# A nanobody interface on a methylated-DNA-(protein)-cysteine S-methyltransferase DNA binding protein

An arginine stands at the end of a helix lined with glutamates, a positive charge on an otherwise acidic stretch of surface. It marks the site considered here on the target, a methylated-DNA-(protein)-cysteine S-methyltransferase DNA binding protein, of which the sequence may represent one domain. The binder is a nanobody of 122 residues. Structures and binding effects alike are computed in silico rather than measured.

Target sequence: MQQEPDEFAELVLEVAERIPPGRVLSYGDVAELLGRGGPRQVGRVMARWGGGVPWWRVIRADGSPPPGHEVRALQEYLAEGTPLGQDGTRVDMRRARWDGRS

Starting nanobody: QVQLVESGGALVQPGGSLRLSCAASGFTYGLGLMRWYRQAPGKEREWVAGIGRSGGYISYEDSVEGRFTISRDDARNTVYLQMNSLKPEDTAVYYCTKFEFSGGSFIPERYWGQGTQVTVSS

Predicted starting complex, target first:
């Protein structure tokens, strides 16, 4: 049985679609931009409905890609020029974090 | 100015088919997540179907699943609802809807079309 994403889920997905290539937001960043929810709720939305949006651009605050999707996420970061950390397995959040503007 | 315009509603016999269109204009980020709702006389508006940009969250209300198909054409900024095997219970005004954030802020606002009437009657 499929369910409709609720209003919060819909808003999270809309934010994700707006993140430019080469930029990312943490789960907490998304919640702060929306002024509601928290990083755990954002993470659940991305896990359940995020397959249709640039899901690799919404990640943990430490720069870790979504669990179970690391290889695909890193391929996208390389293609988009997303700044990576020193070990090449995490996004460099300081350089890659989107400021919410064009 | 932003606008959603539904079309394609008509009177049909039970078992018939219709295709509704929802044309979107004025939205900076295109269609995004789009939904269809319907409202029958004397009832509350109810969700029918939703579709995301890549189809990763196409979903349907249980009573229409298998009979209705939602789709999108991003080049035309249009969402469609193909309705097959129509029943009298499908009689309603059908609305498309989406959220949009005003300007560069993340203050959400939901937009609705004017609706298009679907009547299923022998």
């Amino acid at each position: 049985m499929q369910q409709e994403p609720d209003e919060f889920a819909e808003l999270v997905l809309e934010v994700a679609e707006r993140i430019p290539p080469g930029r990312v937001l943490s789960y907490g960043d998304v919640a702060e931009l929306l002024g509601r929810g928290g990083p755990r709720q954002v993470g659940r939305v991305m896990a359940r409905w995020g397959g249709g949006v640039p899901w690799w651009r919404v990640i943990r605050a430490d720069g870790s890609p979504p669990p179970g999707h690391e290889v695909r996420a890193l391929q996208e970061y390389l293609a988009e020029g997303t700044p990576l950390g020193q070990d090449g397995t995490r996004v460099d959040m300081r350089r890659a974090r989107w400021d919410g503007r064009s | 100015q932003v606008q959603l315009v539904e079309s394609g509603g008509a009177l049909v016999q039970p078992g018939g088919s219709l295709r509704l269109s929802c044309a979107a204009s004025g939205f900076t980020y295109g269609l995004g997540l789009m939904r269809w709702y319907r409202q029958a006389p004397g009832k509350e508006r109810e969700w029918v179907a939703g579709i995301g940009r890549s189809g990763g969250y196409i979903s349907y209300e249980d009573s229409v699943e298998g009979r209705f198909t939602i789709s999108r054409d991003d080049a035309r900024n249009t969402v469609y609802l193909q309705m097959n095997s129509l029943k009298p219970e499908d009689t309603a005004v059908y609305y498309c809807t989406k959220f949009e954030f005003s300007g560069g802020s993340f203050i959400p606002e939901r937009y609705w079309g004017q609706g298009t009437q679907v009547t299923v009657s022998s």

Numbering is sequential along each chain and follows no antibody scheme. In the starting model, the binder's R35 forms salt bridges with target E4 and E10, its R110 with E10, and its R53 with E17. The target's distinctive arginine, R18, meets binder Y29 and E100. From CDR3, the binder's F99, F101, F106 and P108 cover a surface that includes target L11, V15, L33, L34 and W98.

Each mutant is built on and compared with the reference, meaning the best design so far. Substitutions always refer to the binder, and they are carried forward only when a mutant becomes the new reference.

## The binder's loops along the acidic helix

Once S54H and F106V are introduced, the binder is predicted to hold the target more loosely. In the reference, S54 of CDR2 only grazes target G52, whereas F106 of CDR3 rests against target V15, L33, W98 and G100. The mutant cannot be placed with confidence. Valine may be too short to span the surface that phenylalanine covers, although histidine could also contribute to the loss.

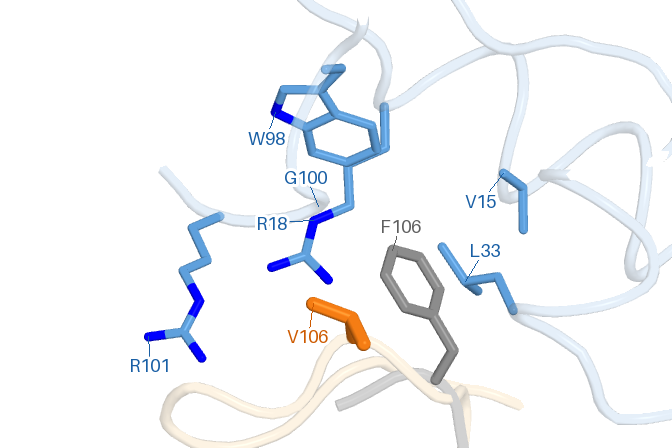
F106V is shown near target V15, L33, W98 and G100, with the old side chain in gray, the new one in orange and target residues in blue. Only one of the repeated predictions is pictured each time, with dashes for its possible hydrogen bonds; the text goes by what most predictions agree on, which may be fewer bonds.

For Y29D with R53Y, the predicted verdict is that binding is destabilized. Binder Y29, in CDR1, lies against target R18, and binder R53, in CDR2, pairs with target E17. No reliable pose emerges for the mutant, but tyrosine cannot preserve that salt bridge, and aspartate lacks the broad face of an aromatic ring. Either change could account for the result.

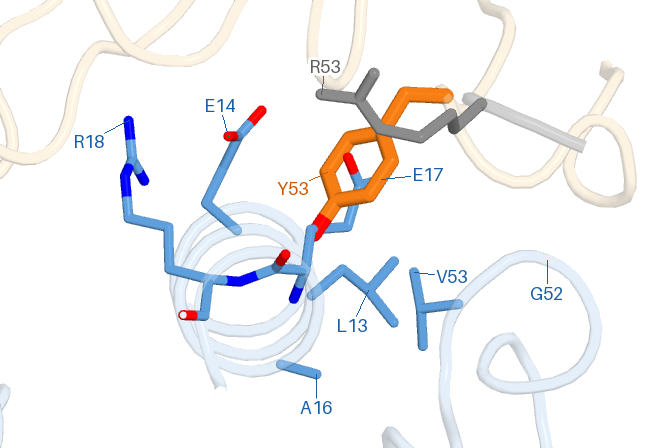
R53Y is shown near target E14, E17 and R18, with the mutant laid onto the pose of the earlier design.

As a mutant of the reference, R35N with F106L is expected to be a weaker binder. R35 of CDR1 bridges target E4 and E10 and donates a hydrogen bond to the backbone of target P5. Asparagine has neither the charge nor the reach to reproduce this arrangement, while leucine at binder position 106 keeps hydrophobicity but gives up the ring. The new contacts are uncertain, and the two effects cannot be separated.

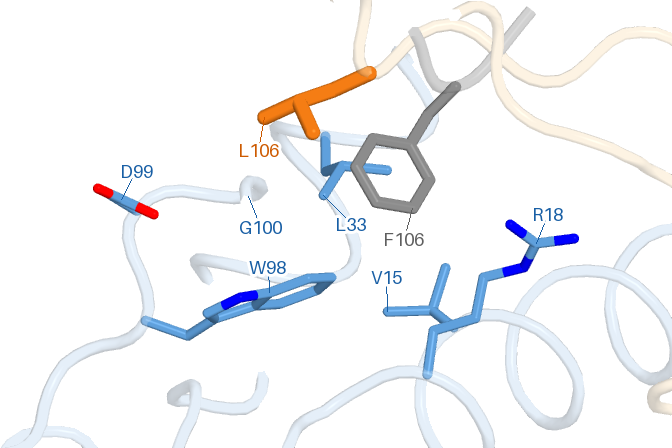
F106L is shown near target V15, L33, W98 and G100.

Modelling S54G with F99L suggests better binding, and this mutant becomes the reference. Glycine at binder position 54 makes the same marginal contact with target G52 as serine did. In CDR3, F99 lay against target E7, E10 and L11, and L99 retains E10 and L11. A smaller hydrophobic residue may sit more comfortably on the helix, or glycine may relax CDR2; this comparison alone does not distinguish the two.

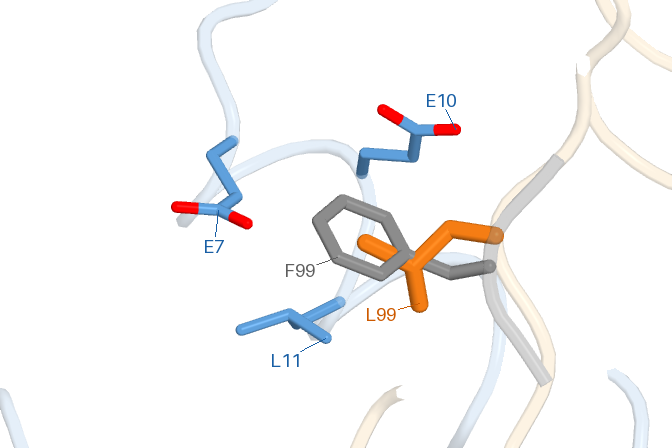
F99L is shown beside target E7, E10 and L11.

## CDR3 and the helix face from target E7 to R18

With L99W and F101W in place, the target is predicted to be engaged far worse than by the reference. Binder L99 and F101 both touch target L11, and F101 also reaches target E14, V15, R18 and L34, spanning two helices. The mutant has no well-defined binding geometry. Two indole rings so close together plausibly exceed the available room, though either might be responsible alone.

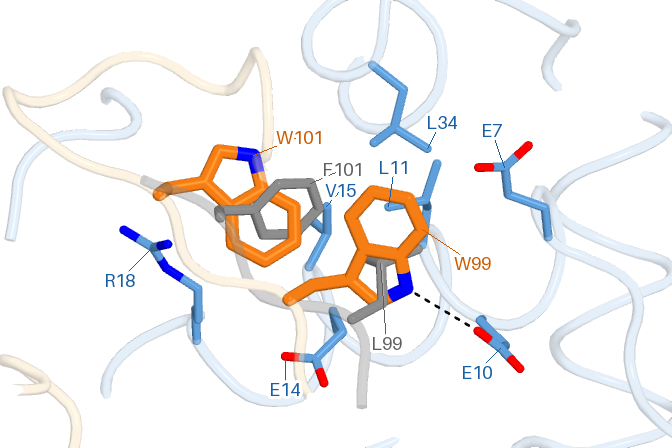
L99W and F101W are shown among target E7, E10, L11, E14, V15, R18 and L34.

Once E100D and S102I are introduced, the binder is predicted to hold the target more tightly, and both CDR3 substitutions pass into the reference. Binder D100, like the glutamate before it, forms a salt bridge with target R18 while lying near the like charge of target E14. Neither serine nor isoleucine at position 102 makes a lasting contact with the target, and binder R35 loses its packing against target E4. The contacts therefore do not explain the gain.

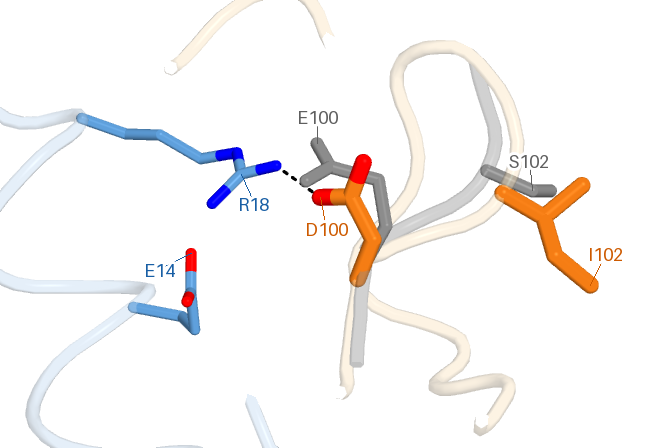
E100D and S102I are shown with target E14 and R18.

The computed verdict on L99I is neutral for binding, so leucine stays. In the current reference, binder L99 touches target E7, E10 and L11 and has a backbone hydrogen bond with E10. Isoleucine covers the same residues without that bond, while binder R35 regains its packing against target E4. The position appears to accept either branching pattern in an aliphatic side chain of this size.

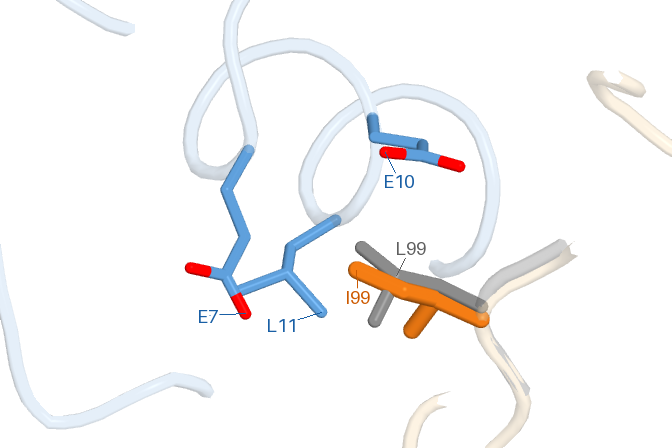
L99I is shown beside target E7, E10 and L11.

Modelling L99F, a return to the starting residue, suggests poorer binding. Phenylalanine still lies against target E7, E10 and L11 but lacks the backbone hydrogen bond. Because isoleucine loses that bond without penalty, the bulk or shape of the ring is the likelier cause. This single substitution also supports the view that F99L contributed to the gain it shared with S54G.

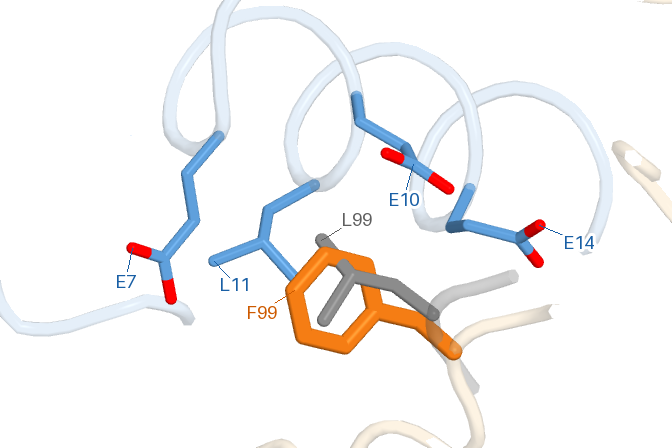
L99F is shown beside target E7, E10, L11 and E14.

## CDR2 and the hydrophobic contacts of CDR3

With S59E and L99K in place, predicted engagement of the target is far worse than for the reference. Binder S59 touches target Q3 and hydrogen-bonds to its backbone, while binder L99 sits on the helix; neither replacement can be located reliably. Glutamate may be repelled by the nearby target E4. Lysine might seem suited to target E7 and E10, but it would also bring a charge against the nonpolar L11.

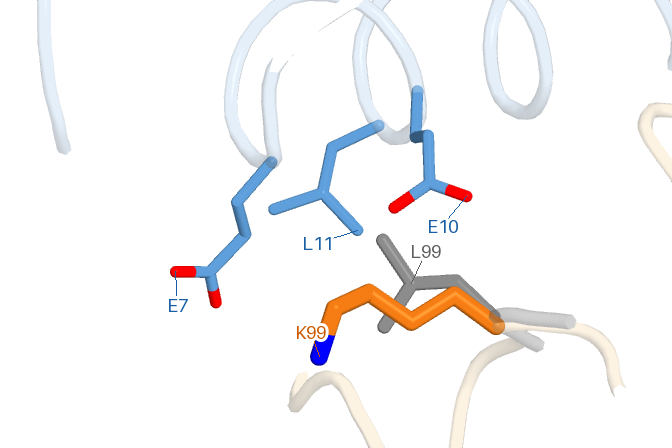
L99K is shown beside target E7, E10 and L11.

Once R53N and P108V are introduced, the binder is expected to hold the target far more loosely. At binder position 53, a salt bridge and packing with target E17 give way to a hydrogen bond. At position 108, valine touches target L11 just as proline did. The lost charge pair is the more visible change, but removing proline may also loosen CDR3, so the penalty cannot be assigned to R53N alone.

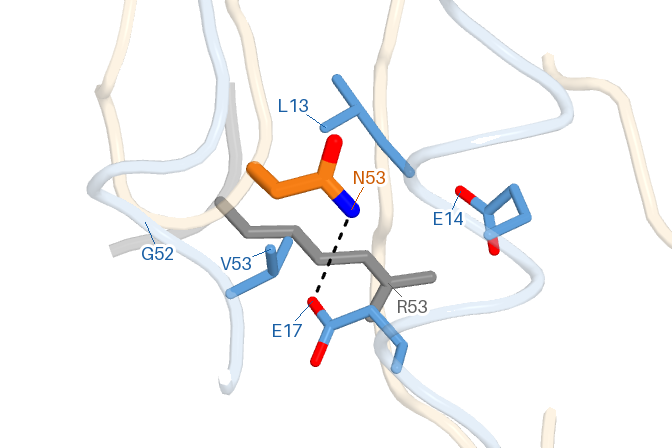
R53N is shown near target L13, E14 and E17.

For G56H with F106V, the predicted verdict is strongly destabilizing for binding. G56 of CDR2 lies just within reach of target G52, where a histidine might crowd the interface or disturb the binder's turn. Valine again shortens the binder side chain that covers target V15, L33, W98 and G100. As the mutant's placement is unresolved, both explanations remain inferences.

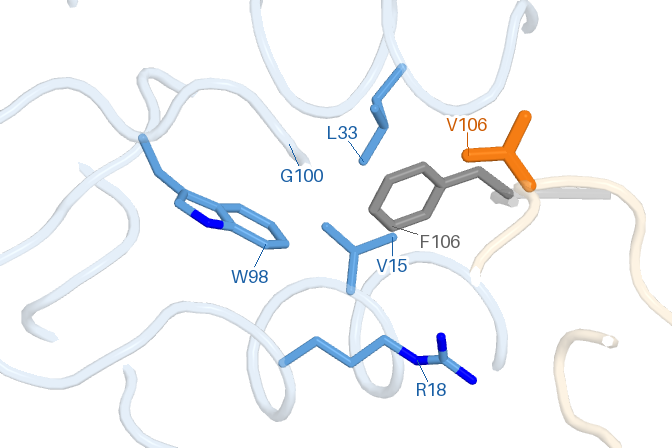
F106V is shown near target V15, R18, L33, W98 and G100.

As a mutant of the reference, Y57A with F101N is predicted to be a far weaker binder. Y57 of CDR2 rests on target P5 and W49, and F101 of CDR3 covers the patch around target L11, V15 and L34. No dependable pose is obtained after both rings are removed. A loss of nonpolar contact in separate parts of the interface is a reasonable explanation, with the share of each unknown.

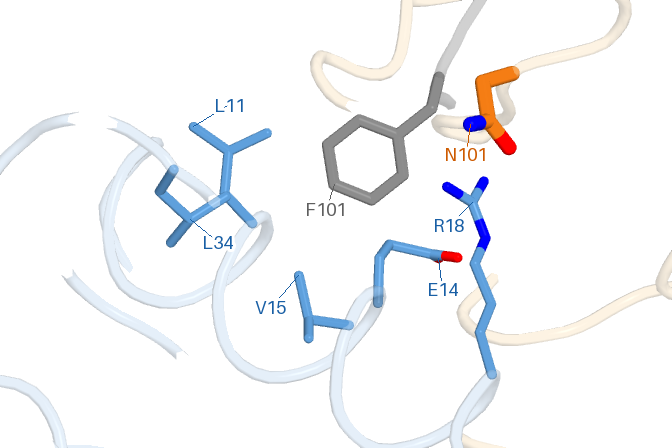
F101N is shown among target L11, E14, V15, R18 and L34.

Modelling F106R suggests much poorer binding. Where phenylalanine touches target V15, L33, W98 and G100, arginine keeps only L33, and binder F101 also loses its contact with target E14. Here position 106 changes alone, so the penalty belongs to it. A flexible, charged side chain seems a poor match for this largely nonpolar surface, and a preference for the ring would also fit the paired valine and leucine mutants.

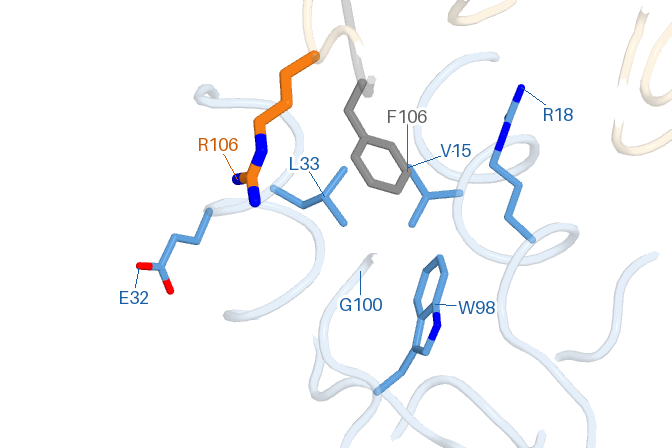
F106R is shown near target V15, E32, L33, W98 and G100.

## CDR1 and the two ends of the helix

With L33R in place, the target is predicted to be engaged better, and the mutant becomes the reference. The binder's L33 lay against target P5 and E10; arginine preserves both contacts and adds a salt bridge to target E4 in the N-terminal loop. Its aliphatic stem can apparently stand in for leucine while its charged tip reaches the carboxylate.

Neighbouring contacts adjust as well. Binder R35 packs against target E4 again, and binder S59 gains a hydrogen bond to E4 as binder W47 loses one. Binder Y57 exchanges its contact with target P5 for a hydrogen bond to the backbone of target G51.

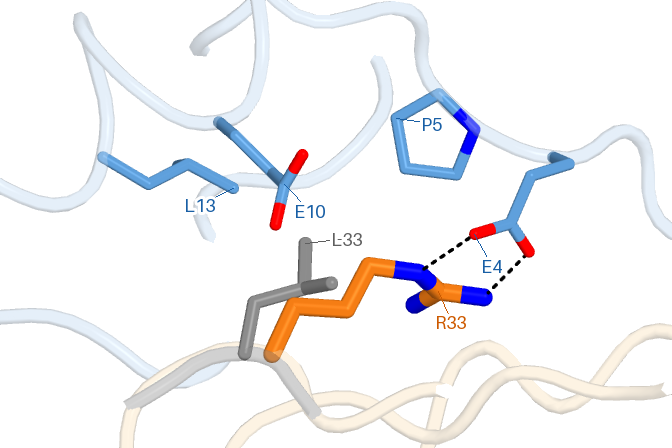
The binder's L33R is shown near target E4, P5, E10 and L13.

Once Y29W is introduced, the binder is predicted to hold the target about as before, and the reference keeps tyrosine. Both rings lie against target R18. An aromatic face suits the flat guanidinium group and hydrocarbon stem of arginine, but the larger ring finds no additional partner.

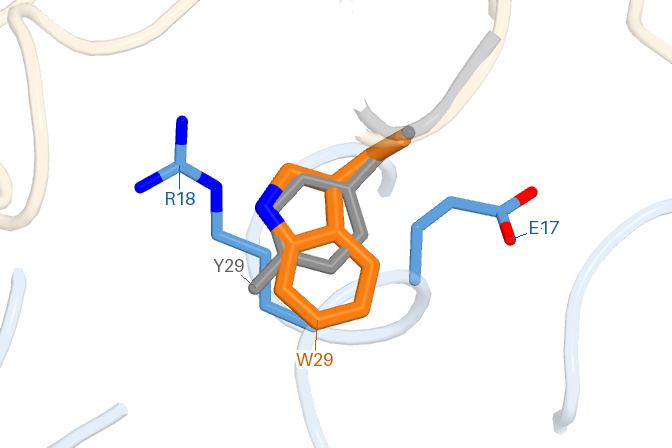
Y29W is shown beside target E17 and R18.

The computed verdict on R33G is destabilizing for binding. Glycine gives up the salt bridge with target E4 and the packing against P5 and E10, leaving only a faint contact with target E14. Binder Y57 returns to target P5 and loses its hydrogen bond to G51. This reversal is consistent with R33 both contributing directly and influencing how CDR2 meets the target.

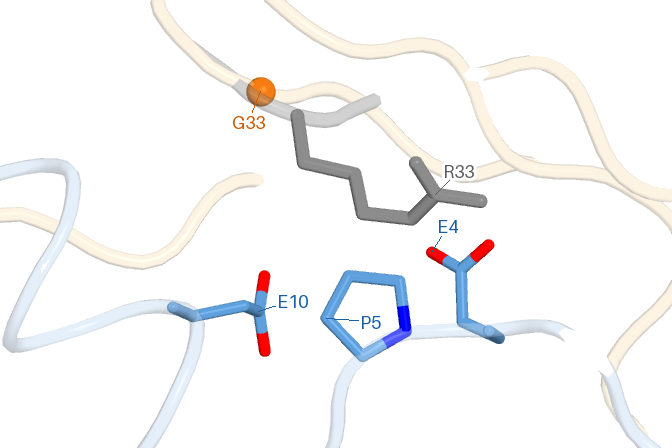
R33G is shown near target E4, P5 and E10.

## CDR3 around target L11 and L34

As a mutant of the reference, L99H with P108V is expected to be a much weaker binder. Both original residues touch target L11, and binder L99 also meets target E7 and E10. The mutant's contacts cannot be established. Histidine brings a polar ring to a position that appears to prefer aliphatic residues, but P108V also accompanied the large loss with R53N and may carry a cost of its own.

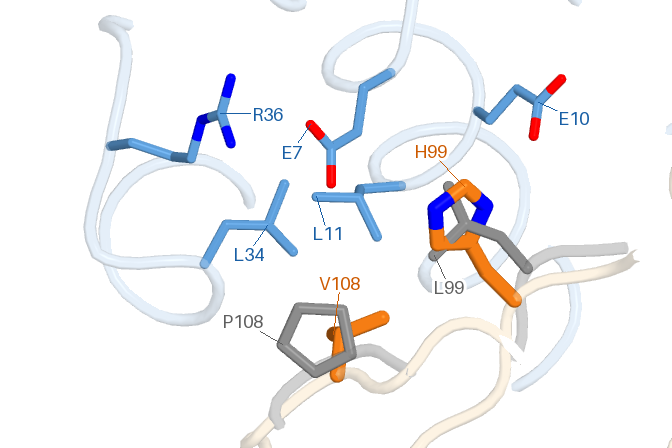
L99H and P108V are shown near target E7, E10, L11, L34 and R36.

Modelling F101L with I107T suggests poorer binding. Binder L101 still touches target L11, E14, V15 and L34, but a backbone hydrogen bond replaces the packing against target R18. Binder position 107 makes no persistent target contact with either side chain. Loss of the ring against R18 is a plausible cause, although threonine could act indirectly through the shape of the loop.

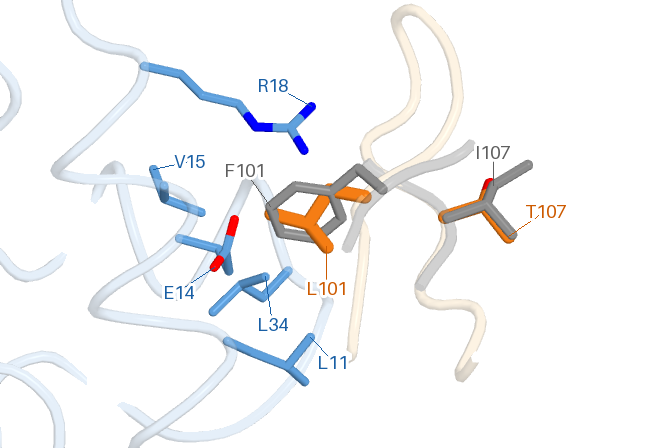
F101L and I107T are shown with target L11, E14, V15, R18 and L34.

## The interface as a whole

The best design overall carries L33R, S54G, F99L, E100D and S102I. It is predicted to bind far better than the starting nanobody, and its interface is modelled with moderate confidence.

Final nanobody: QVQLVESGGALVQPGGSLRLSCAASGFTYGLGRMRWYRQAPGKEREWVAGIGRGGGYISYEDSVEGRFTISRDDARNTVYLQMNSLKPEDTAVYYCTKLDFIGGSFIPERYWGQGTQVTVSS

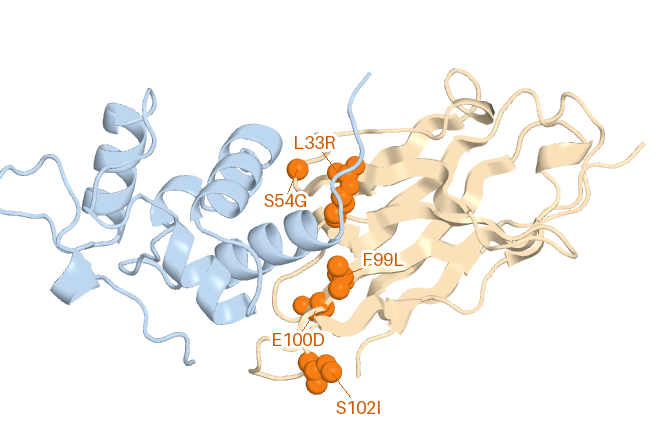
The whole final complex is shown with the target in pale blue, the binder in pale orange and the side chains that differ from the start as orange spheres.

The predictions favor a binder that covers the target's nonpolar patch with CDR3 and meets the surrounding glutamates with arginines. Single substitutions give the clearest support for phenylalanine at binder position 106, against target V15, L33 and W98; for leucine or isoleucine at 99, against target L11; and for arginine at 33, reaching target E4. Tyrosine and tryptophan serve about equally at binder position 29, beside target R18.

Paired substitutions suggest, less directly, keeping the binder's aromatic F101 and Y57, its P108, and the salt bridges made by its R35 and R53. Binder D100 and R110 complete the modelled charge pairing, with target R18 and E10 respectively, though neither is tested alone. The predictions disfavor arginine at binder position 106, phenylalanine at 99 and glycine at 33. More tentatively, they argue against polar or still bulkier residues at 99, smaller side chains at 101 and 106, and neutral replacements for the arginines that face the target's acidic surface.